# A minibinder for a BMC domain-containing protein

The surface covered by the binder, on a BMC domain-containing protein from Bacillota, comprised a strand, a neighbouring helix with the loop that follows it, and both ends of the chain. It presented nonpolar side chains, exposed backbone groups and several charges.

Target sequence: MMNSIGLVEVKNVSKGIVVTDEMLKSAGIVLISSGSVCPGKFVTIVGGELSAIHAAVDRAELIAGDALIDKFVIGNLGDNVFEAICGTADVKEKKAFGIVETFTAASAIQAADAAVKAGDIELIEVRVARGLGGKCFVSMTGDVADVKAGVEAGARIATEQGVLINTEVIANPHPELWEAVL

Starting minibinder, 91 residues: MTLKELILKFLKDIAGVTEKEVDQMIKRAFDKSDDAEQTALAILFDSKRRIEKANPDYFTNANNAKLSRKNREDWRKFAKEVFKKVEKLRQ

Computed backbone of the complex, before any changes:
Amino acid sequence: MMNSIGLVEVKNVSKGIVVTDEMLKSAGIVLISSGSVCPGKFVTIVGGELSAIHAAVDRAELIAGDALIDKFVIGNLGDNVFEAICGTADVKEKKAFGIVETFTAASAIQAADAAVKAGDIELIEVRVARGLGGKCFVSMTGDVADVKAGVEAGARIATEQGVLINTEVIANPHPELWEAVL
Amino acid sequence: MTLKELILKFLKDIAGVTEKEVDQMIKRAFDKSDDAEQTALAILFDSKRRIEKANPDYFTNANNAKLSRKNREDWRKFAKEVFKKVEKLRQ
């Protein structure tokens, strides 16, 4: 049912609030995140079924008008993307560690989807909350070759959008590292 | 413990939620989807937003990393219990 994500970014807080209200009035829409991003922009992220997401984003675009900065829809998300965004992923095996850091939530979510589709990895977290000064990331674990493939796929997305900050792969993490990154 | 009691116990002190707000949260989540996993995620996203609004540093605190790691552990335990109880209710 919920297999898709929609994102709308607008120029100001007031329009962002109206857009968020309108999106939530659509049936089957779950609010993932809504709030200011510096400076003076507003981002709303919703989850739902693909057709519901398209409808919500289309209405948001209509309401936003000239205030619209960006929009996107990702359908048929890879496994565990929602759990990773929620911070509730249940990592089964702790192997190599990978991370892709980006300036935008849109890129972090797309990188997460690309990563799980490029390699046999488990997502740990997709951090889209404001607590990172607006910076976002996706972290993952799996066999080192799969983690390298996932990080490379995610980094390509962020690079093409001009918002990649950094990537790292740790092939054989110290056991205590997992206390810090989980 | 019921799903309502679980949510209220976890969120009351962290986010100041009331019993009425928990009732509304549960109703909205169950009305949006018949799927147990999606119902649980709706509850968890609502809970996470409420926590972050009340305490922006709950999940990440540069000045107290030990506390925020403990908070993330508590959150994951809470989330597992929410999934478990929603699955039981959706049977």
């Amino acid at each position: 049912m919920m297999n898709s994500i929609g994102l709308v970014e607008v120029k100001n807080v007031s329009k962002g609030i109206v857009v968020t209200d309108e999106m939530l009035k659509s049936a089957g829409i779950v609010l993932i995140s809504s709030g200011s991003v510096c400076p003076g922009k507003f981002v709303t992220i919703v989850g739902g079924e693909l057709s519901a997401i398209h409808a919500a984003v289309d209405r948001a675009e209509l309401i936003a008008g000239d205030a619209l900065i960006d929009k996107f829809v990702i359908g048929n998300l890879g496994d565990n993307v929602f759990e990773a965004i929620c911070g509730t992923a249940d990592v089964k095996e702790k192997k190599a560690f990978g991370i892709v850091e980006t300036f935008t939530a849109a890129s972090a979510i797309q990188a997460a989807d690309a990563a799980v589709k490029a390699g046999d990895i488990e997502l740990i977290e997709v951090r889209v909350a404001r607590g990172l000064g607006g910076k976002c990331f996706v972290s993952m674990t799996g066999d080192v070759a799969d983690v390298k493939a996932g990080v490379e796929a995610g980094a390509r997305i962020a690079t093409e959008q001009g918002v990649l900050i950094n990537t790292e792969v740790i092939a054989n993490p110290h056991p205590e590292l997992w206390e810090a990154v989980l | 413990m019921t799903l309502k009691e679980l949510i209220l116990k976890f969120l009351k002190d962290i986010a100041g939620v009331t019993e009425k707000e928990v009732d509304q949260m549960i109703k909205r989540a169950f009305d949006k989807s018949d799927d147990a996993e999606q119902t649980a995620l709706a509850i968890l996203f609502d809970s996470k937003r409420r926590i972050e609004k009340a305490n922006p540093d709950y999940f990440t605190n540069a000045n107290n990393a030990k506390l925020s790691r403990k908070n993330r552990e508590d959150w994951r335990k809470f989330a597992k219990e929410v999934f478990k109880k929603v699955e039981k209710l959706r049977q």

The binder initially engaged this surface mainly through its third and fourth helices. All structures and binding effects were computed, not measured. Each variant was made from, and compared with, the best design so far, called the baseline.

## Lysine 53 to arginine

The predicted effect of changing lysine 53 to arginine was neutral. Neither side chain made lasting contact with the target from this position in helix 3, and lysine was retained.

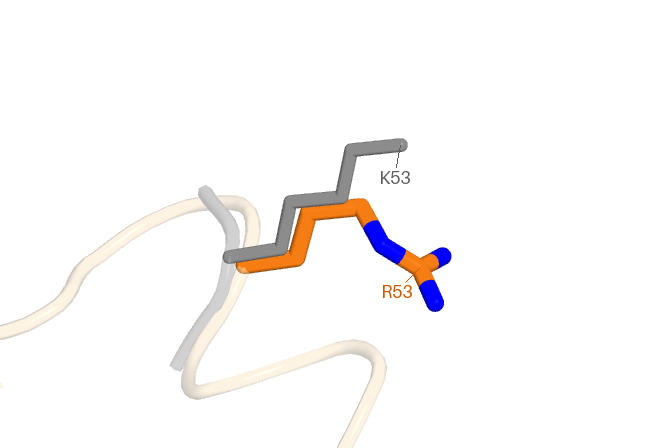
Lysine 53 to arginine, with the old side chain gray and the new one orange; target residues, blue in close-ups, were too distant to be drawn. Only one of the repeated predictions is pictured each time, with dashes for its possible hydrogen bonds; some don't hold up in repeat predictions, and the text doesn't count them.

## Glutamate 37 to phenylalanine and leucine 41 to alanine

With glutamate 37 changed to phenylalanine and leucine 41 to alanine, predicted affinity fell sharply. In helix 3, Glu37 had lain near the like-charged target Glu83, and Leu41 against target Met2. The variant could not be placed reliably. Lost nonpolar bulk may have outweighed any relief of repulsion, but the substitutions were not separated.

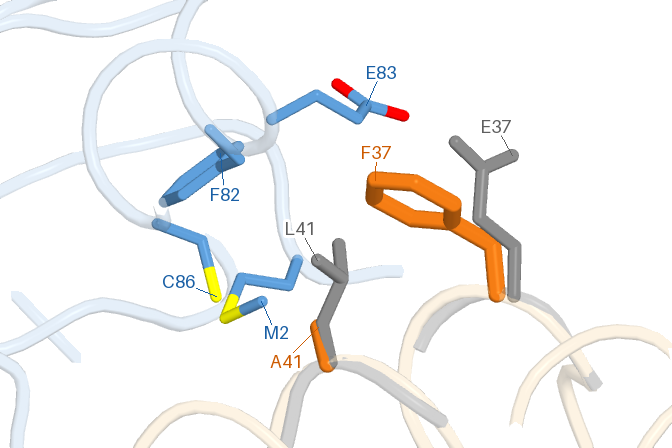
Glutamate 37 to phenylalanine and leucine 41 to alanine, laid onto the baseline pose beside target Met2, Phe82, Glu83 and Cys86.

## Glutamate 73 to lysine

The glutamate 73 to lysine variant behaved in the model as the baseline's equal and was not adopted. Neither residue engaged the target steadily from helix 4. Binder Lys48 lost its hydrogen bond to the backbone of target Cys86, at no evident cost.

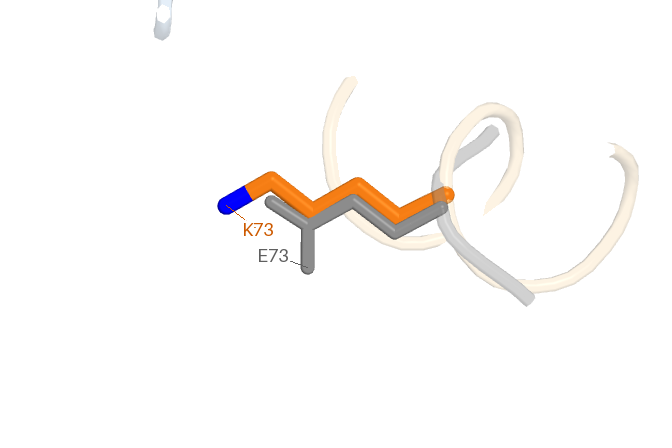
Glutamate 73 to lysine, with no target residue near enough to draw.

## Threonine 60 to tyrosine and arginine 76 to isoleucine

After threonine 60 became tyrosine and arginine 76 became isoleucine, modelled binding moved upward, and both were carried forward. In a binder loop, Thr60 had hydrogen-bonded to target Arg127; tyrosine lay against that arginine and bonded to target Glu125. In helix 4, Ile76 traded a hydrogen bond to the backbone of target Leu182 for packing against target Thr88. Either change could have supplied the gain.

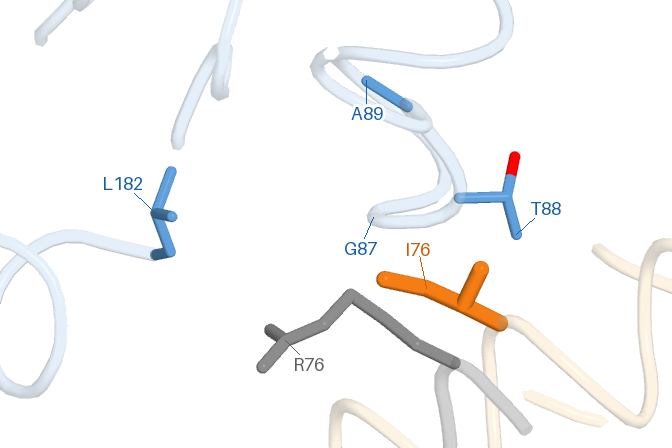
Arginine 76 to isoleucine, with target Gly87, Thr88, Ala89 and Leu182.

## Alanine 79 to glutamate

The computed outcome of changing alanine 79 to glutamate was strongly negative. The alanine, in helix 4, had rested on target Thr88, whereas the variant had no dependable binding mode. A site suited to a methyl group probably could not accommodate a larger, charged side chain.

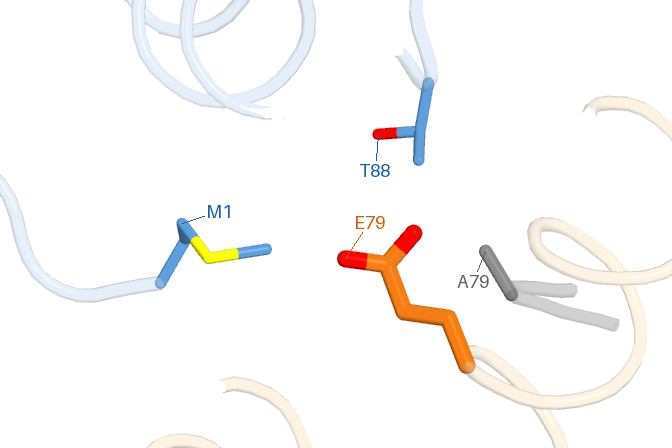
Alanine 79 to glutamate, with target Met1 and Thr88.

## Lysine 80 to threonine

The lysine 80 to threonine variant was predicted to bind more weakly than the baseline. Lys80 had reached from helix 4 to form a salt bridge with target Asp90, which the short, neutral threonine could not replace. A new contact between binder Leu44 and target Cys86 apparently did not compensate.

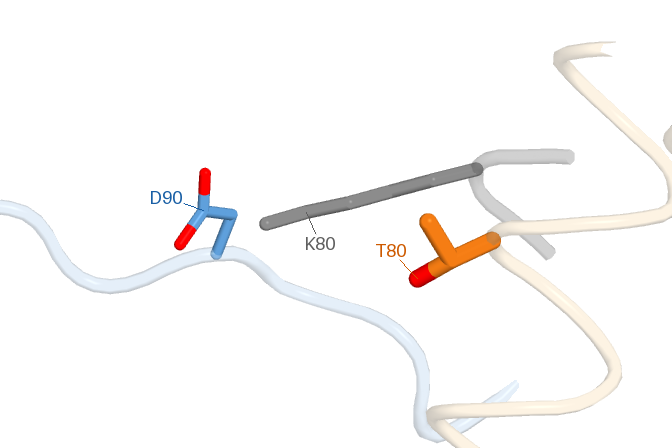
Lysine 80 to threonine, with target Asp90.

## Glutamine 38 to isoleucine and tyrosine 60 to aspartate

Changing glutamine 38 to isoleucine and tyrosine 60 to aspartate had a neutral predicted effect, leaving the baseline unchanged. In helix 3, residue 38 gave up contact with target Val30 and a hydrogen bond to the Gly28 backbone, lying against target Met1 and Met2. Asp60 replaced the tyrosine's interactions with a salt bridge to target Arg127. With new contacts from binder Lys32 and Asp35, gains and losses may have balanced.

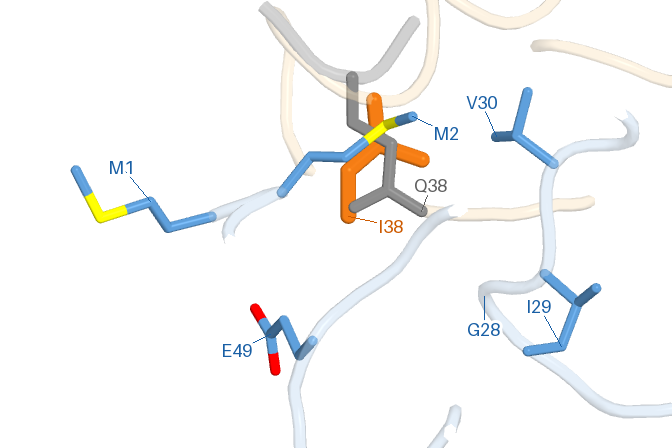
Glutamine 38 to isoleucine, with target residues including Met1, Met2, Gly28 and Val30.

## Alanine 62 to proline and isoleucine 76 to arginine

With alanine 62 changed to proline and isoleucine 76 returned to arginine, predicted affinity rose, and this variant became the baseline. The contacts did not explain why: residue 62 had no steady partner before or after, and Arg76 only grazed the target around Thr88, where isoleucine had packed. Proline may have stiffened its loop, but it was not tested alone.

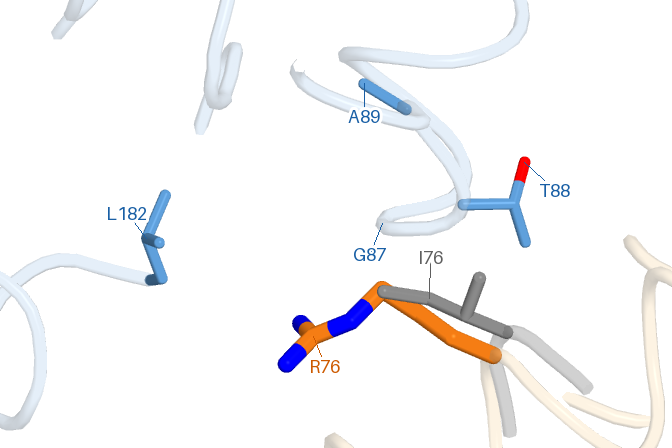
Isoleucine 76 to arginine, with target Gly87, Thr88, Ala89 and Leu182.

## Tyrosine 60 to glutamate and arginine 76 to asparagine

The variant combining tyrosine 60 to glutamate with arginine 76 to asparagine was modelled as a severely compromised binder. Tyr60 had hydrogen-bonded to target Glu125 and Arg127, while Arg76 had made only glancing contact. No trustworthy complex emerged, so the cause remained uncertain. Negative charge at position 60 seemed an insufficient explanation, since a variant with aspartate there had held level.

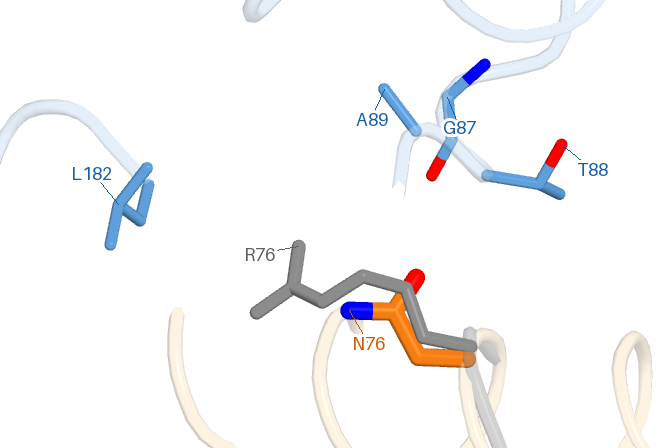
Arginine 76 to asparagine, laid onto the baseline pose beside target Gly87, Thr88, Ala89 and Leu182.

## Tyrosine 60 to asparagine

After tyrosine 60 was changed to asparagine, modelled binding moved neither up nor down, and tyrosine stayed. Asn60 kept a hydrogen bond to target Arg127 but lost the ring's packing and the bond to target Glu125. Binder Glu52 gained a salt bridge with target Arg130, which may have offset those losses.

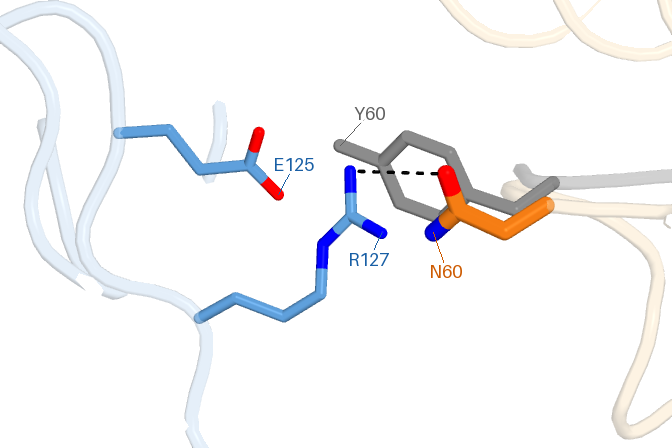
Tyrosine 60 to asparagine, with target Glu125 and Arg127.

## Arginine 49 to leucine and lysine 80 to tyrosine

The computed outcome for arginine 49 to leucine with lysine 80 to tyrosine was negative. Leu49, in helix 3, lay against target Leu31 and Ile32 but could not reproduce arginine's hydrogen bond to the Leu31 backbone. Tyr80 lost the salt bridge to target Asp90. That loss had also accompanied the decline with threonine, so leucine's share was unclear.

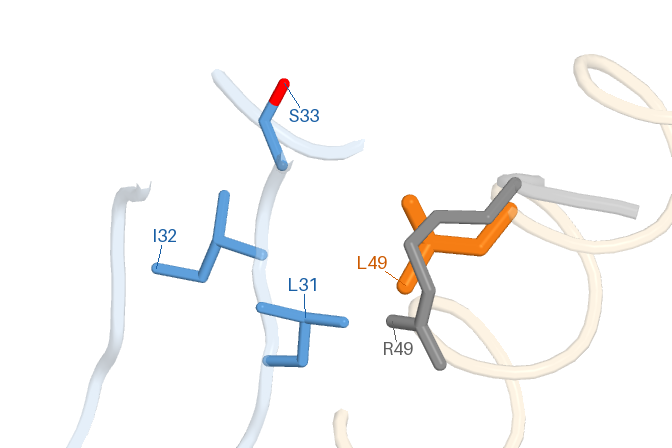
Arginine 49 to leucine, with target Leu31, Ile32 and Ser33.

## Leucine 44 to phenylalanine and arginine 49 to isoleucine

With leucine 44 changed to phenylalanine and arginine 49 to isoleucine, the design was expected to bind far more weakly. Leu44, in helix 3, had only brushed target Cys86, and Arg49 had bonded to the target's Leu31 backbone. The variant found no convincing placement; crowding by the ring, loss of that bond, or both may have been responsible.

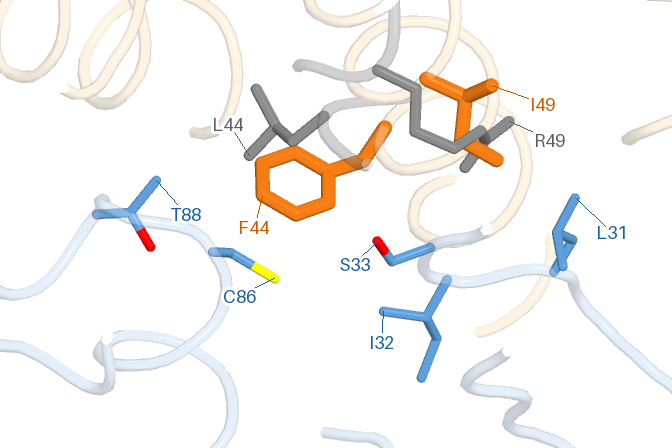
Leucine 44 to phenylalanine and arginine 49 to isoleucine, laid onto the baseline pose beside target Leu31, Ile32, Ser33, Cys86 and Thr88.

## Leucine 41 to tryptophan

The predicted effect of changing leucine 41 to tryptophan was positive, and the substitution was kept. Leucine had touched target Met2 and Phe82; the broad indole retained them and extended to Glu83 and Cys86, probably burying more nonpolar surface. Binder Lys32 and Gln38 also gained hydrogen bonds to the target backbone, and binder Glu37 no longer lay near target Glu83.

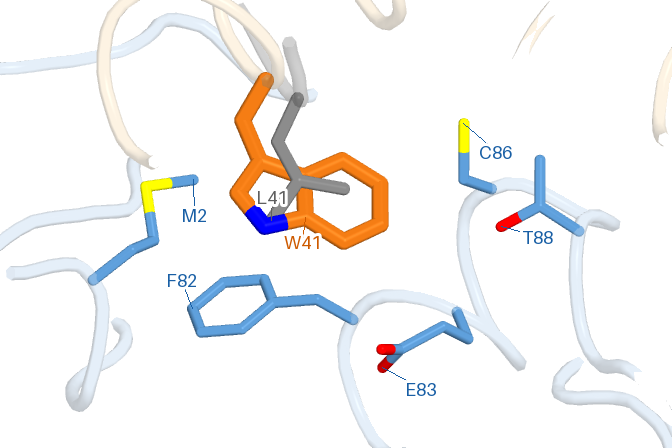
Leucine 41 to tryptophan, with target Met2, Phe82, Glu83, Cys86 and Thr88.

## Tryptophan 41 to glutamine and arginine 76 to tyrosine

When tryptophan 41 became glutamine and arginine 76 became tyrosine, predicted affinity fell steeply. Trp41 had covered the target patch around Phe82, and Arg76 had by now settled against target Thr88. The variant had no well-defined bound position. A smaller, polar residue plausibly suited that patch poorly, although the tyrosine may have contributed.

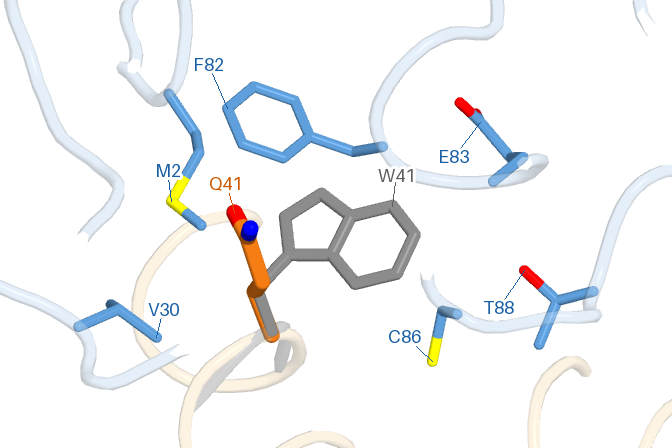
Tryptophan 41 to glutamine, laid onto the baseline pose beside target residues including Met2, Phe82, Glu83 and Cys86.

## Arginine 76 to glycine

The arginine 76 to glycine variant behaved in the model as a weaker binder. Removing the side chain removed its contact with target Thr88, and the flexibility of glycine may also have loosened helix 4.

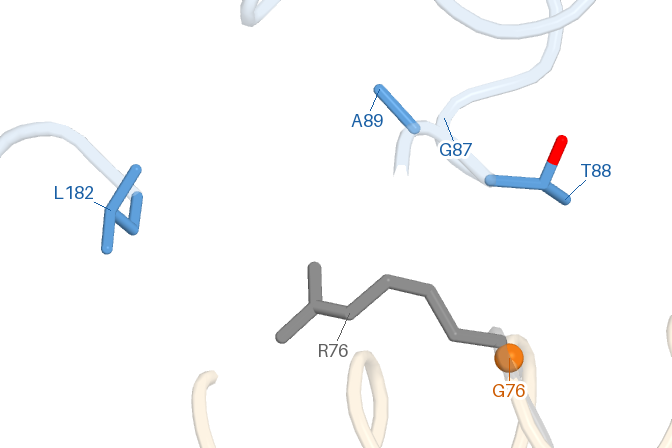
Arginine 76 to glycine, with target Gly87, Thr88, Ala89 and Leu182.

## Glutamate 37 to glutamine

Modelled binding stayed about level after glutamate 37 was changed to glutamine, and the baseline stood. Glu37 had skimmed target Met1 and Met2, while glutamine held no steady contact, and binder Phe45 lost touch with target Val30. With Glu37 already clear of target Glu83, there was probably little repulsion to relieve.

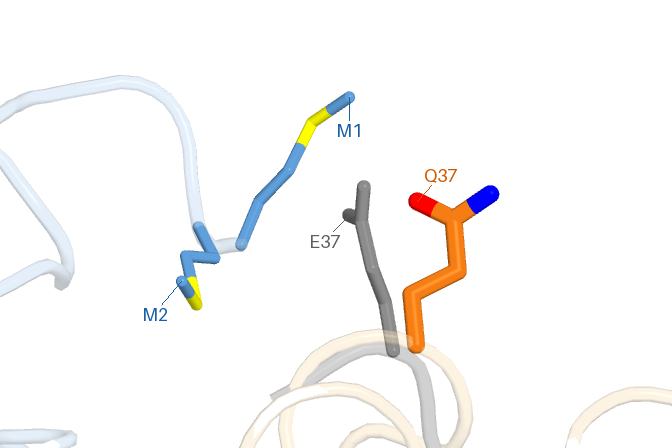
Glutamate 37 to glutamine, with target Met1 and Met2.

## The resulting design

The best design was the leucine 41 to tryptophan variant, which also carried threonine 60 to tyrosine and alanine 62 to proline. It was predicted to bind far better than the starting design, through a confidently modelled interface.

Final sequence: MTLKELILKFLKDIAGVTEKEVDQMIKRAFDKSDDAEQTAWAILFDSKRRIEKANPDYFYNPNNAKLSRKNREDWRKFAKEVFKKVEKLRQ

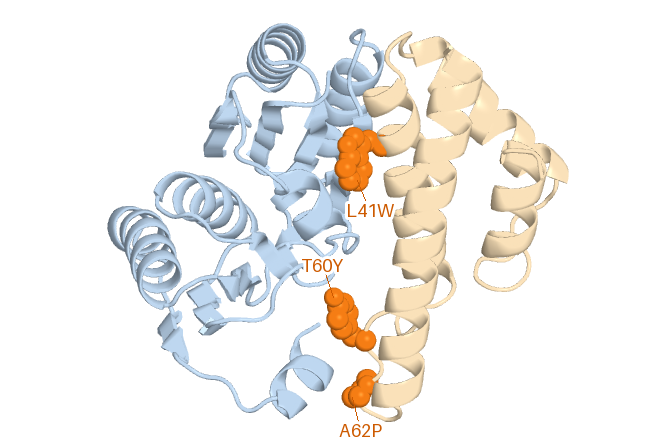
The whole final complex, with the target pale blue, the binder pale orange and side chains that differ from the start as orange spheres.

The predictions favored large nonpolar side chains on helix 3: Trp41 over target Met2, Phe82 and Cys86, beside the unvaried Phe45 over target Val30, Ile32 and Ile85. Around them, binder Lys32, Gln38, Lys48, Arg49 and Trp75 hydrogen-bonded to the target backbone. On helix 4, they favored small Ala79 and a substantial side chain at 76 against target Thr88, with Lys80 paired to target Asp90. Position 60 accepted more than one polar partner for target Arg127, and the substitutions at noncontacting positions 53 and 73 made little difference.

The predictions argued against glutamate at 79, glycine at 76 and loss of the positive charge at 80. Less certainly, because these came only in paired substitutions, they also disfavored a small or polar residue at 41 and an aliphatic one at 49.